A tryptophan in a loop is the landmark of this site on the flavin reductase (DIM6/NTAB) family NADH-FMN oxidoreductase RutF, from Pseudomonadota. The binder is a 63-residue minibinder. All structures here are computed rather than measured, as is every verdict on whether a change strengthens binding, weakens it or leaves it alone.

Target sequence: MRQIAAARAYRILESGPILMVCTHDGVRPNIMTMGFHMMIQHAPPLIGCVIGPWDHSFAALNKTGQCVLAVPGADLARTVVDVGNCSGVAVDKFECFGLATARPAKVNVPLLSDCLYNIECVMHDNTMVDKYQLFILKAVAIWSNDSRRERRYLHHHGDGTFTADGERFDLQDRMTQWKQFQVDL

Starting binder: NEADKTQLRSALRDIEEYPDEGILATPKGRDKARAVILKFKDSDDPEVQRLYRETMAALEASQ

In the starting design, which is the first lead, the binder's Ala11, Asp14 and Ile15 in helix 1, Ile23 in a loop, and Ala33, Val36 and Ile37 in helix 2 gather around target Trp54. Helix 1 also runs across the target's Pro53, Phe58 and Asn62 and the loop from Val129 to Gln133.

Problem: What does Val36Tyr, in binder helix 2, do to predicted affinity?

Solution: Predicted affinity is lower. Valine rests against target Trp54, whereas the tyrosine candidate cannot be placed reliably on the target. The larger ring may crowd the tryptophan.

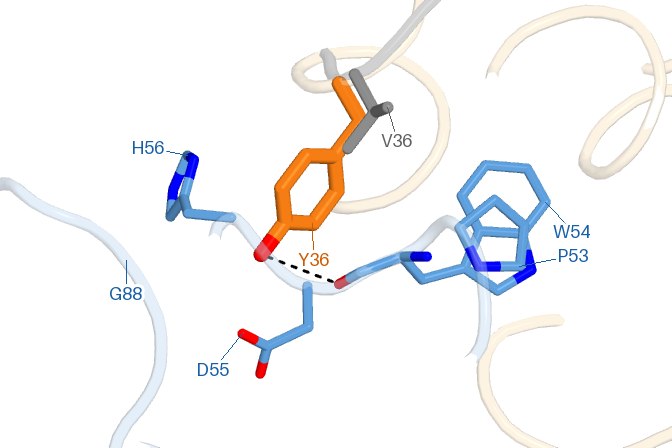
Val36Tyr is shown with the old side chain in gray, the new one in orange, and target residues including Trp54, Asp55 and His56 in blue. Only one of the repeated predictions is pictured each time, with dashes for its possible hydrogen bonds; the discussion ignores those that don't recur across predictions.

Problem: How does the binder fare with Asp14Gly in helix 1 and Ala33Ile in helix 2?

Solution: The pair is predicted to impair binding severely. In the current lead, both positions touch target Trp54, and Asp14 hydrogen-bonds to it and to target Gln133. The candidate has no dependable bound model. Glycine may loosen the helix, or isoleucine may be too bulky.

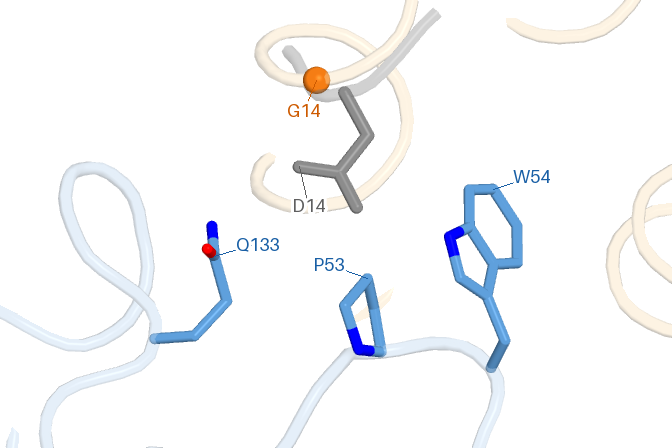
Asp14Gly is shown beside target Pro53, Trp54 and Gln133.

Problem: What follows from combining Ala33Gly and Ile37Leu in helix 2?

Solution: Predicted affinity is about the same, so the current lead stays. Leucine takes over isoleucine's contact with target Trp54, while glycine, lacking alanine's methyl group, only grazes the ring. This side of the pocket seems to tolerate modest reshaping.

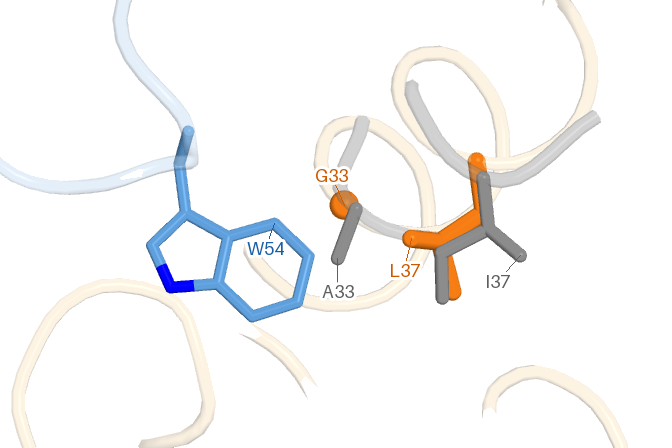
Ile37Leu and Ala33Gly are shown with target Trp54.

Problem: Do Thr6Ile and Ser10Leu, which make helix 1 more hydrophobic, alter predicted binding?

Solution: Hardly at all, and neither is kept. Thr6 sits against target Phe58, Asn62 and Val129, which isoleucine only brushes. Leu10 keeps serine's contacts with target Pro53 and Phe58, but trades a hydrogen bond to Gln133 for packing against Gln133 and Asp130. Binder Asp4 gains a salt bridge to target Lys63, while binder Arg9 and Ala11 lose hold of Asp130 and Pro53, respectively. Gains and losses may cancel.

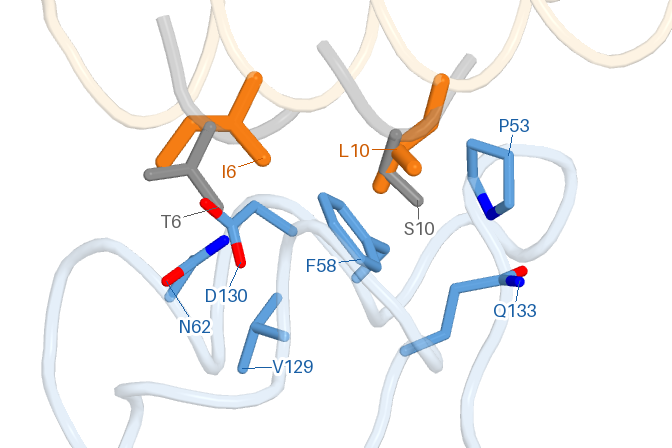
Ser10Leu and Thr6Ile are shown among target Pro53, Phe58, Asn62, Val129, Asp130 and Gln133.

Problem: What is the effect of Ile23Leu in the binder's loop?

Solution: Predicted binding holds steady, and Ile23 stays. Both isomers lie against target Trp54, which suggests that the branching of this side chain matters little.

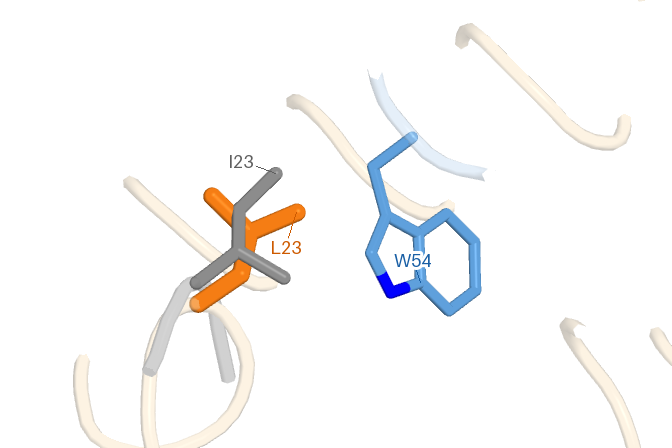
Ile23Leu is shown next to target Trp54.

Problem: What happens with Arg9Glu in helix 1 and Lys39Tyr in helix 2?

Solution: These changes are predicted to impair binding. In the current lead, Arg9 forms a salt bridge with target Asp130, and Lys39 hydrogen-bonds to target His56. The candidate's placement is uncertain. Repulsion between glutamate and Asp130 is a plausible cause, though the tyrosine may contribute.

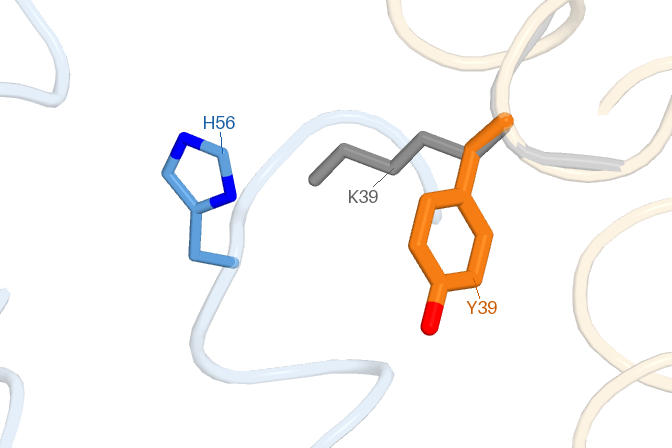
Lys39Tyr is shown near target His56, with the candidate laid onto the current lead's pose.

Problem: How do Arg13Lys and Ile15Val, both in helix 1, compare with the current lead?

Solution: Predicted affinity is similar, and the pair is set aside. Lysine still touches target Lys131 but lacks arginine's hydrogen bond to its backbone. Valine, though shorter than isoleucine, still reaches target Trp54, and binder Lys32 picks up a contact with target Ser87. Each change preserves its side chain's character, which may explain the even result.

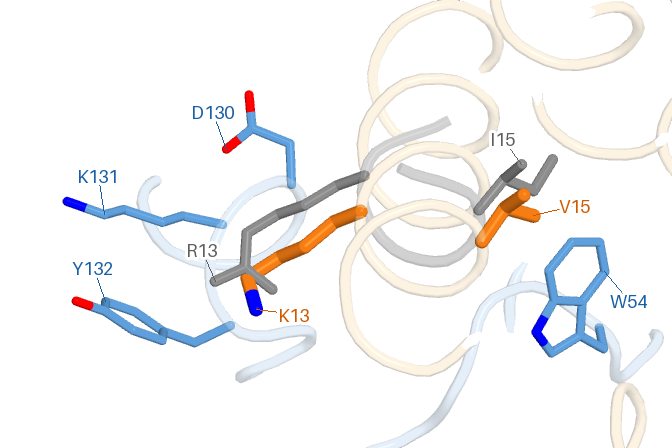
Arg13Lys and Ile15Val are shown with target Trp54, Asp130, Lys131 and Tyr132.

Problem: Where do Gln7Leu and Ala11Phe, in helix 1, leave predicted affinity?

Solution: It is far lower. Gln7 lies against target Phe58 and hydrogen-bonds to the backbone of Pro53, while Ala11 nestles against Pro53 and Trp54. No trustworthy complex emerges for the candidate. Leucine's side chain cannot make that hydrogen bond, and phenylalanine may not fit where a methyl group sits, so either could be responsible.

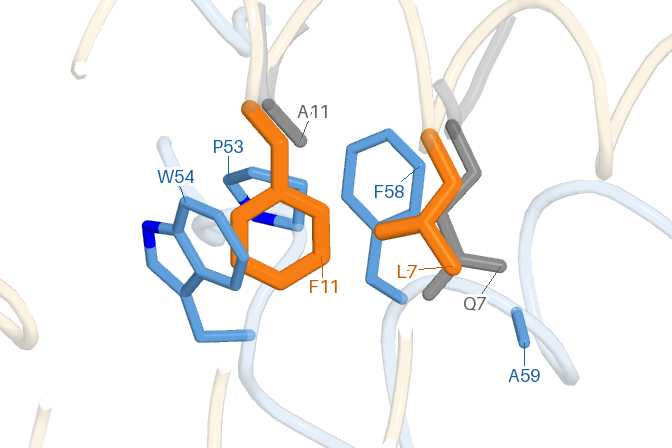
Gln7Leu and Ala11Phe are laid onto the current lead's pose beside target Pro53, Trp54, Phe58 and Ala59.

Problem: What comes of pairing Ser10Ala with Asp14Val in helix 1?

Solution: Predicted affinity is higher, and this candidate becomes the current lead. Ala10 keeps serine's contacts with target Pro53 and Phe58 and adds Asp130. Val14 stays against target Trp54 and also meets Pro53, while binder Gln7 now touches target Ala59. The old side chains' hydrogen bonds to Gln133 and Trp54 disappear, as does the salt bridge from binder Arg9 to Asp130. Nonpolar groups may suit this ring-lined patch because they cost less to remove from water, but neither change can be credited alone.

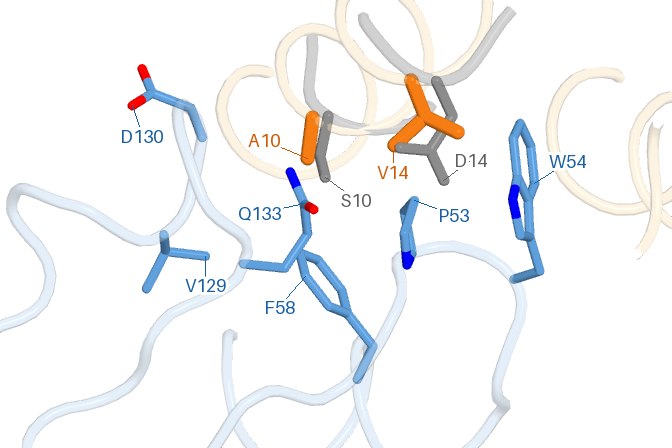
Ser10Ala and Asp14Val are shown with target residues including Pro53, Trp54, Phe58 and Gln133.

Problem: How does the current lead respond to Ala10Pro in helix 1 and Ile37Val in helix 2?

Solution: Binding is predicted to be greatly impaired. Ala10 contacts target Pro53, Phe58 and Asp130, and Ile37 contacts Trp54, but their replacements cannot be located with confidence. Proline lacks the backbone hydrogen a helix needs and is the likelier culprit, although valine is not tested separately.

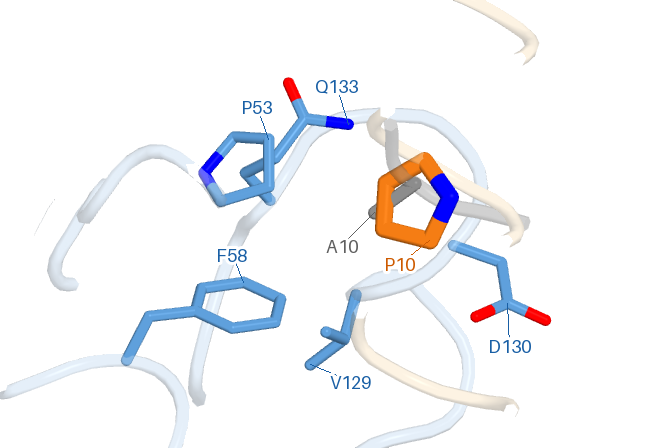
Ala10Pro is shown among target Pro53, Phe58, Val129, Asp130 and Gln133.

Problem: What do Ala3Gln and Val14Arg do in helix 1?

Solution: They lower predicted affinity. Gln3 keeps alanine's packing and backbone hydrogen bond with target Asn62 but loses Lys63. Arg14 still touches target Pro53 and hydrogen-bonds to Gln133, yet gives up Trp54. Binder Ala10 gains contact with Gln133, while binder Thr6 and Gln7 part from Asn62 and Ala59, respectively. The new hydrogen bond apparently does not repay the lost packing.

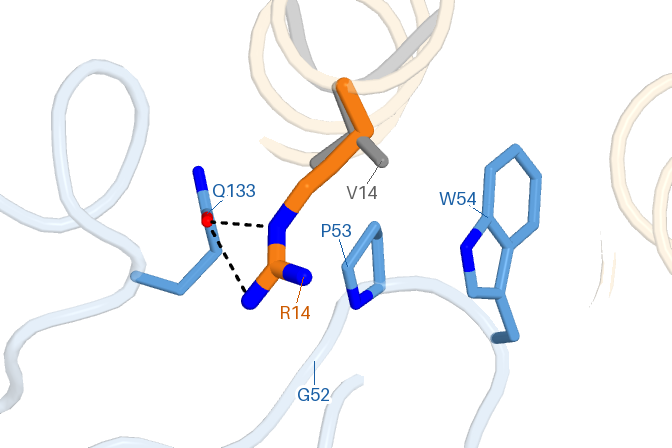
Val14Arg is shown with target Gly52, Pro53, Trp54 and Gln133.

Problem: How does a candidate with Ala3Val and Ala10Arg in helix 1 perform?

Solution: Its predicted affinity is much lower. In the current lead, Ala3 meets target Asn62 and Lys63, and Ala10 sits among Pro53, Phe58 and Asp130. Modelling gives no convincing arrangement for the candidate. A long, charged arginine may be hard to house there, even near an aspartate, and valine also favors helices less than alanine does.

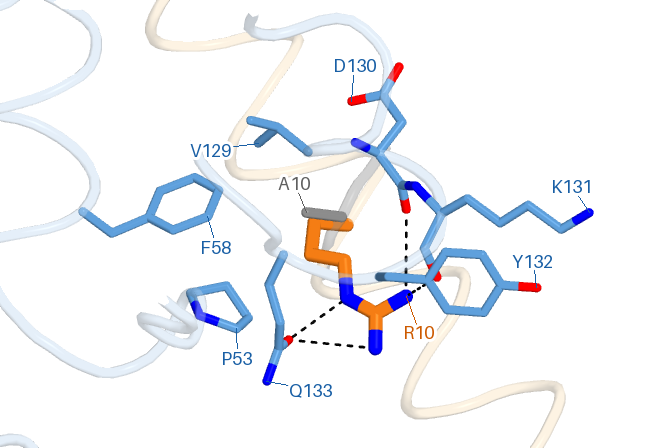
Ala10Arg is shown with target Pro53, Phe58 and the loop from Val129 to Gln133.

Problem: What is expected from Ala3Phe together with Gln7Ile in helix 1?

Solution: A large drop in affinity is predicted. Ala3 lies against target Asn62 and Lys63, and Gln7 against Phe58 and Ala59, but the new contacts are too uncertain to read. Like leucine earlier, isoleucine cannot supply glutamine's hydrogen bond to the backbone of target Pro53. That hints that the bond matters, though both candidates also introduce a bulky phenylalanine.

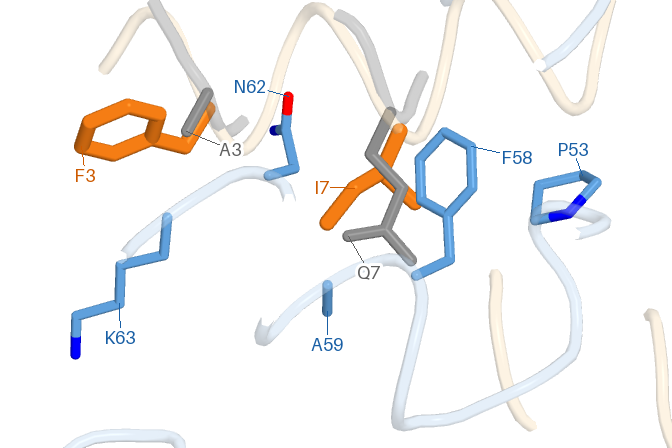
Gln7Ile and Ala3Phe are shown with target Pro53, Phe58, Ala59, Asn62 and Lys63.

Problem: What does Ala10Met, in helix 1, do on its own?

Solution: It is predicted to impair binding sharply. Alanine's fit against target Pro53, Phe58 and Asp130 gives way to an unreliable bound model. Crowding is plausible, but size cannot be the whole story, since leucine is tolerated here in an earlier candidate carrying Ile6 and Asp14. Shape or neighboring residues may decide what fits.

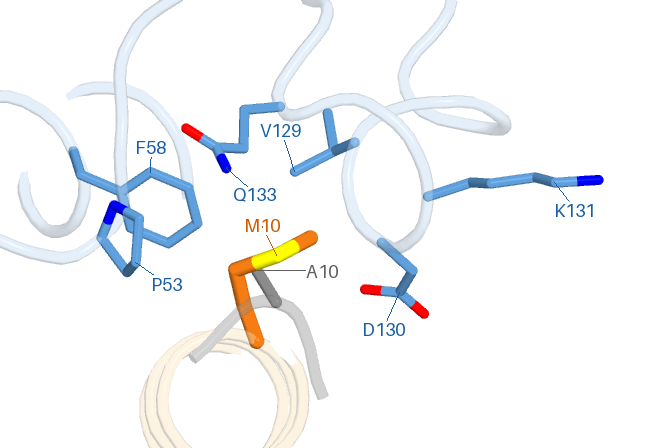
Ala10Met is shown with target residues including Pro53, Phe58, Asp130 and Gln133.

Problem: And what of Thr6Ile alone, in helix 1?

Solution: The change is predicted to improve binding and joins the current lead. Threonine touches target Asn62 and Val129, whereas isoleucine touches only Val129. The contacts do not explain the gain by themselves, though a nonpolar side chain may match the valine better, and isoleucine is somewhat more comfortable in a helix.

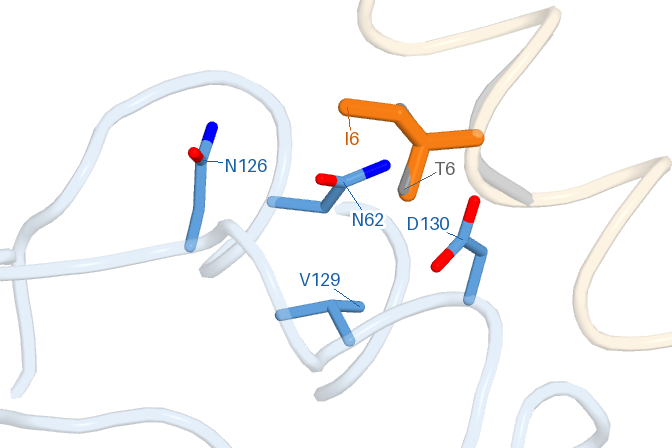
Thr6Ile is shown beside target Asn62, Asn126, Val129 and Asp130.

Problem: Does reversing a charge in helix 2 with Lys39Glu make a difference?

Solution: Predicted affinity is essentially unchanged, and Lys39 remains. In the current lead the lysine only skims target His56, and glutamate finds no lasting partner, so this position probably contributes little.

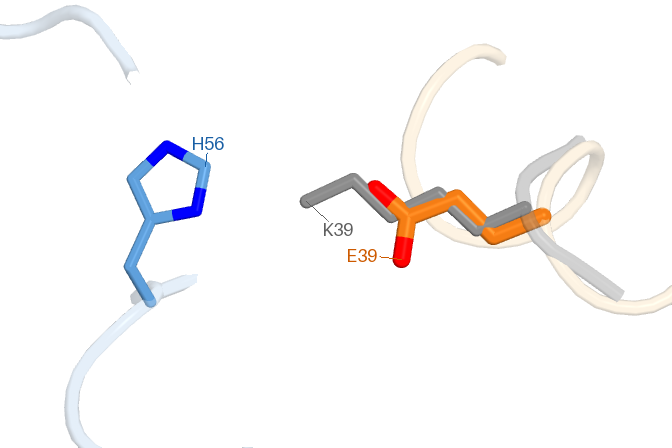
Lys39Glu is shown near target His56.

Problem: What results from Arg13Lys in helix 1 with Ile23Pro in the loop?

Solution: Predicted affinity is higher, and both changes are kept. Lys13 retains arginine's hydrogen bond to the backbone of target Lys131, though not its packing there. Pro23 replaces isoleucine against target Trp54, binder Leu24 now reaches that ring too, and binder Lys32 forms a salt bridge with target Asp55. Binder Ala10 and Ala11 lose contact with Pro53. Proline may set the loop in a helpful shape, since Arg13Lys also appears in an earlier neutral pair, but neither change is isolated.

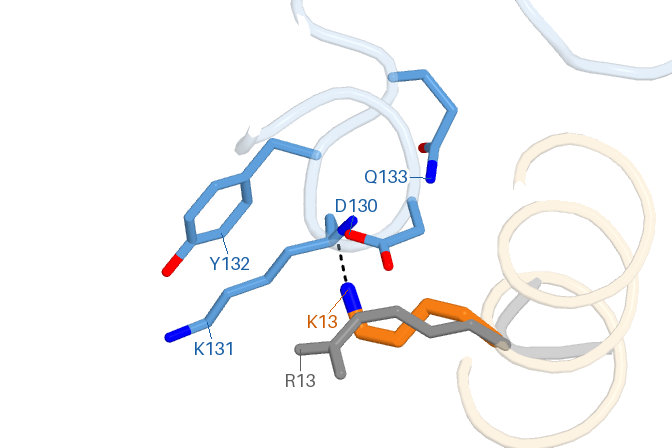
Arg13Lys is shown with target Asp130, Lys131, Tyr132 and Gln133.

This last candidate is the best overall, carrying Thr6Ile, Ser10Ala, Arg13Lys, Asp14Val and Ile23Pro. Its predicted affinity is far higher than the starting design's, and its interface is modelled with confidence.

Final binder: NEADKIQLRAALKVIEEYPDEGPLATPKGRDKARAVILKFKDSDDPEVQRLYRETMAALEASQ

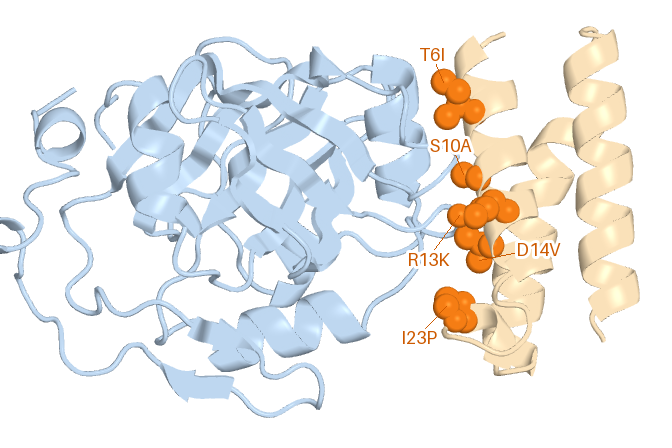
The final complex is shown with the target in pale blue, the binder in pale orange, and side chains that differ from the start as orange spheres.

The predictions favor a binder that surrounds target Trp54 with small and medium nonpolar side chains, here Ala11, Val14, Ile15, Pro23, Leu24, Ala33, Val36 and Ile37. Along helix 1, they favor isoleucine at position 6 against target Val129, and alanine at 10 paired with valine at 14 over the original hydrogen-bonding residues. The favored design keeps its polar links around this core: binder Gln7 and Lys13 hydrogen-bond to the target backbone at Pro53 and Lys131, Ala3 sits against target Asn62, and binder Asp4, Arg9 and Lys32 form salt bridges with target Lys63, Asp130 and Asp55, respectively.

The clearest things to avoid in the binder are methionine at position 10 and tyrosine at 36, each predicted to impair binding alone. Paired changes argue less directly against proline or arginine at 10, glycine or arginine at 14, larger residues at 3, 11 or 33, glutamate at 9, and a nonpolar replacement for Gln7.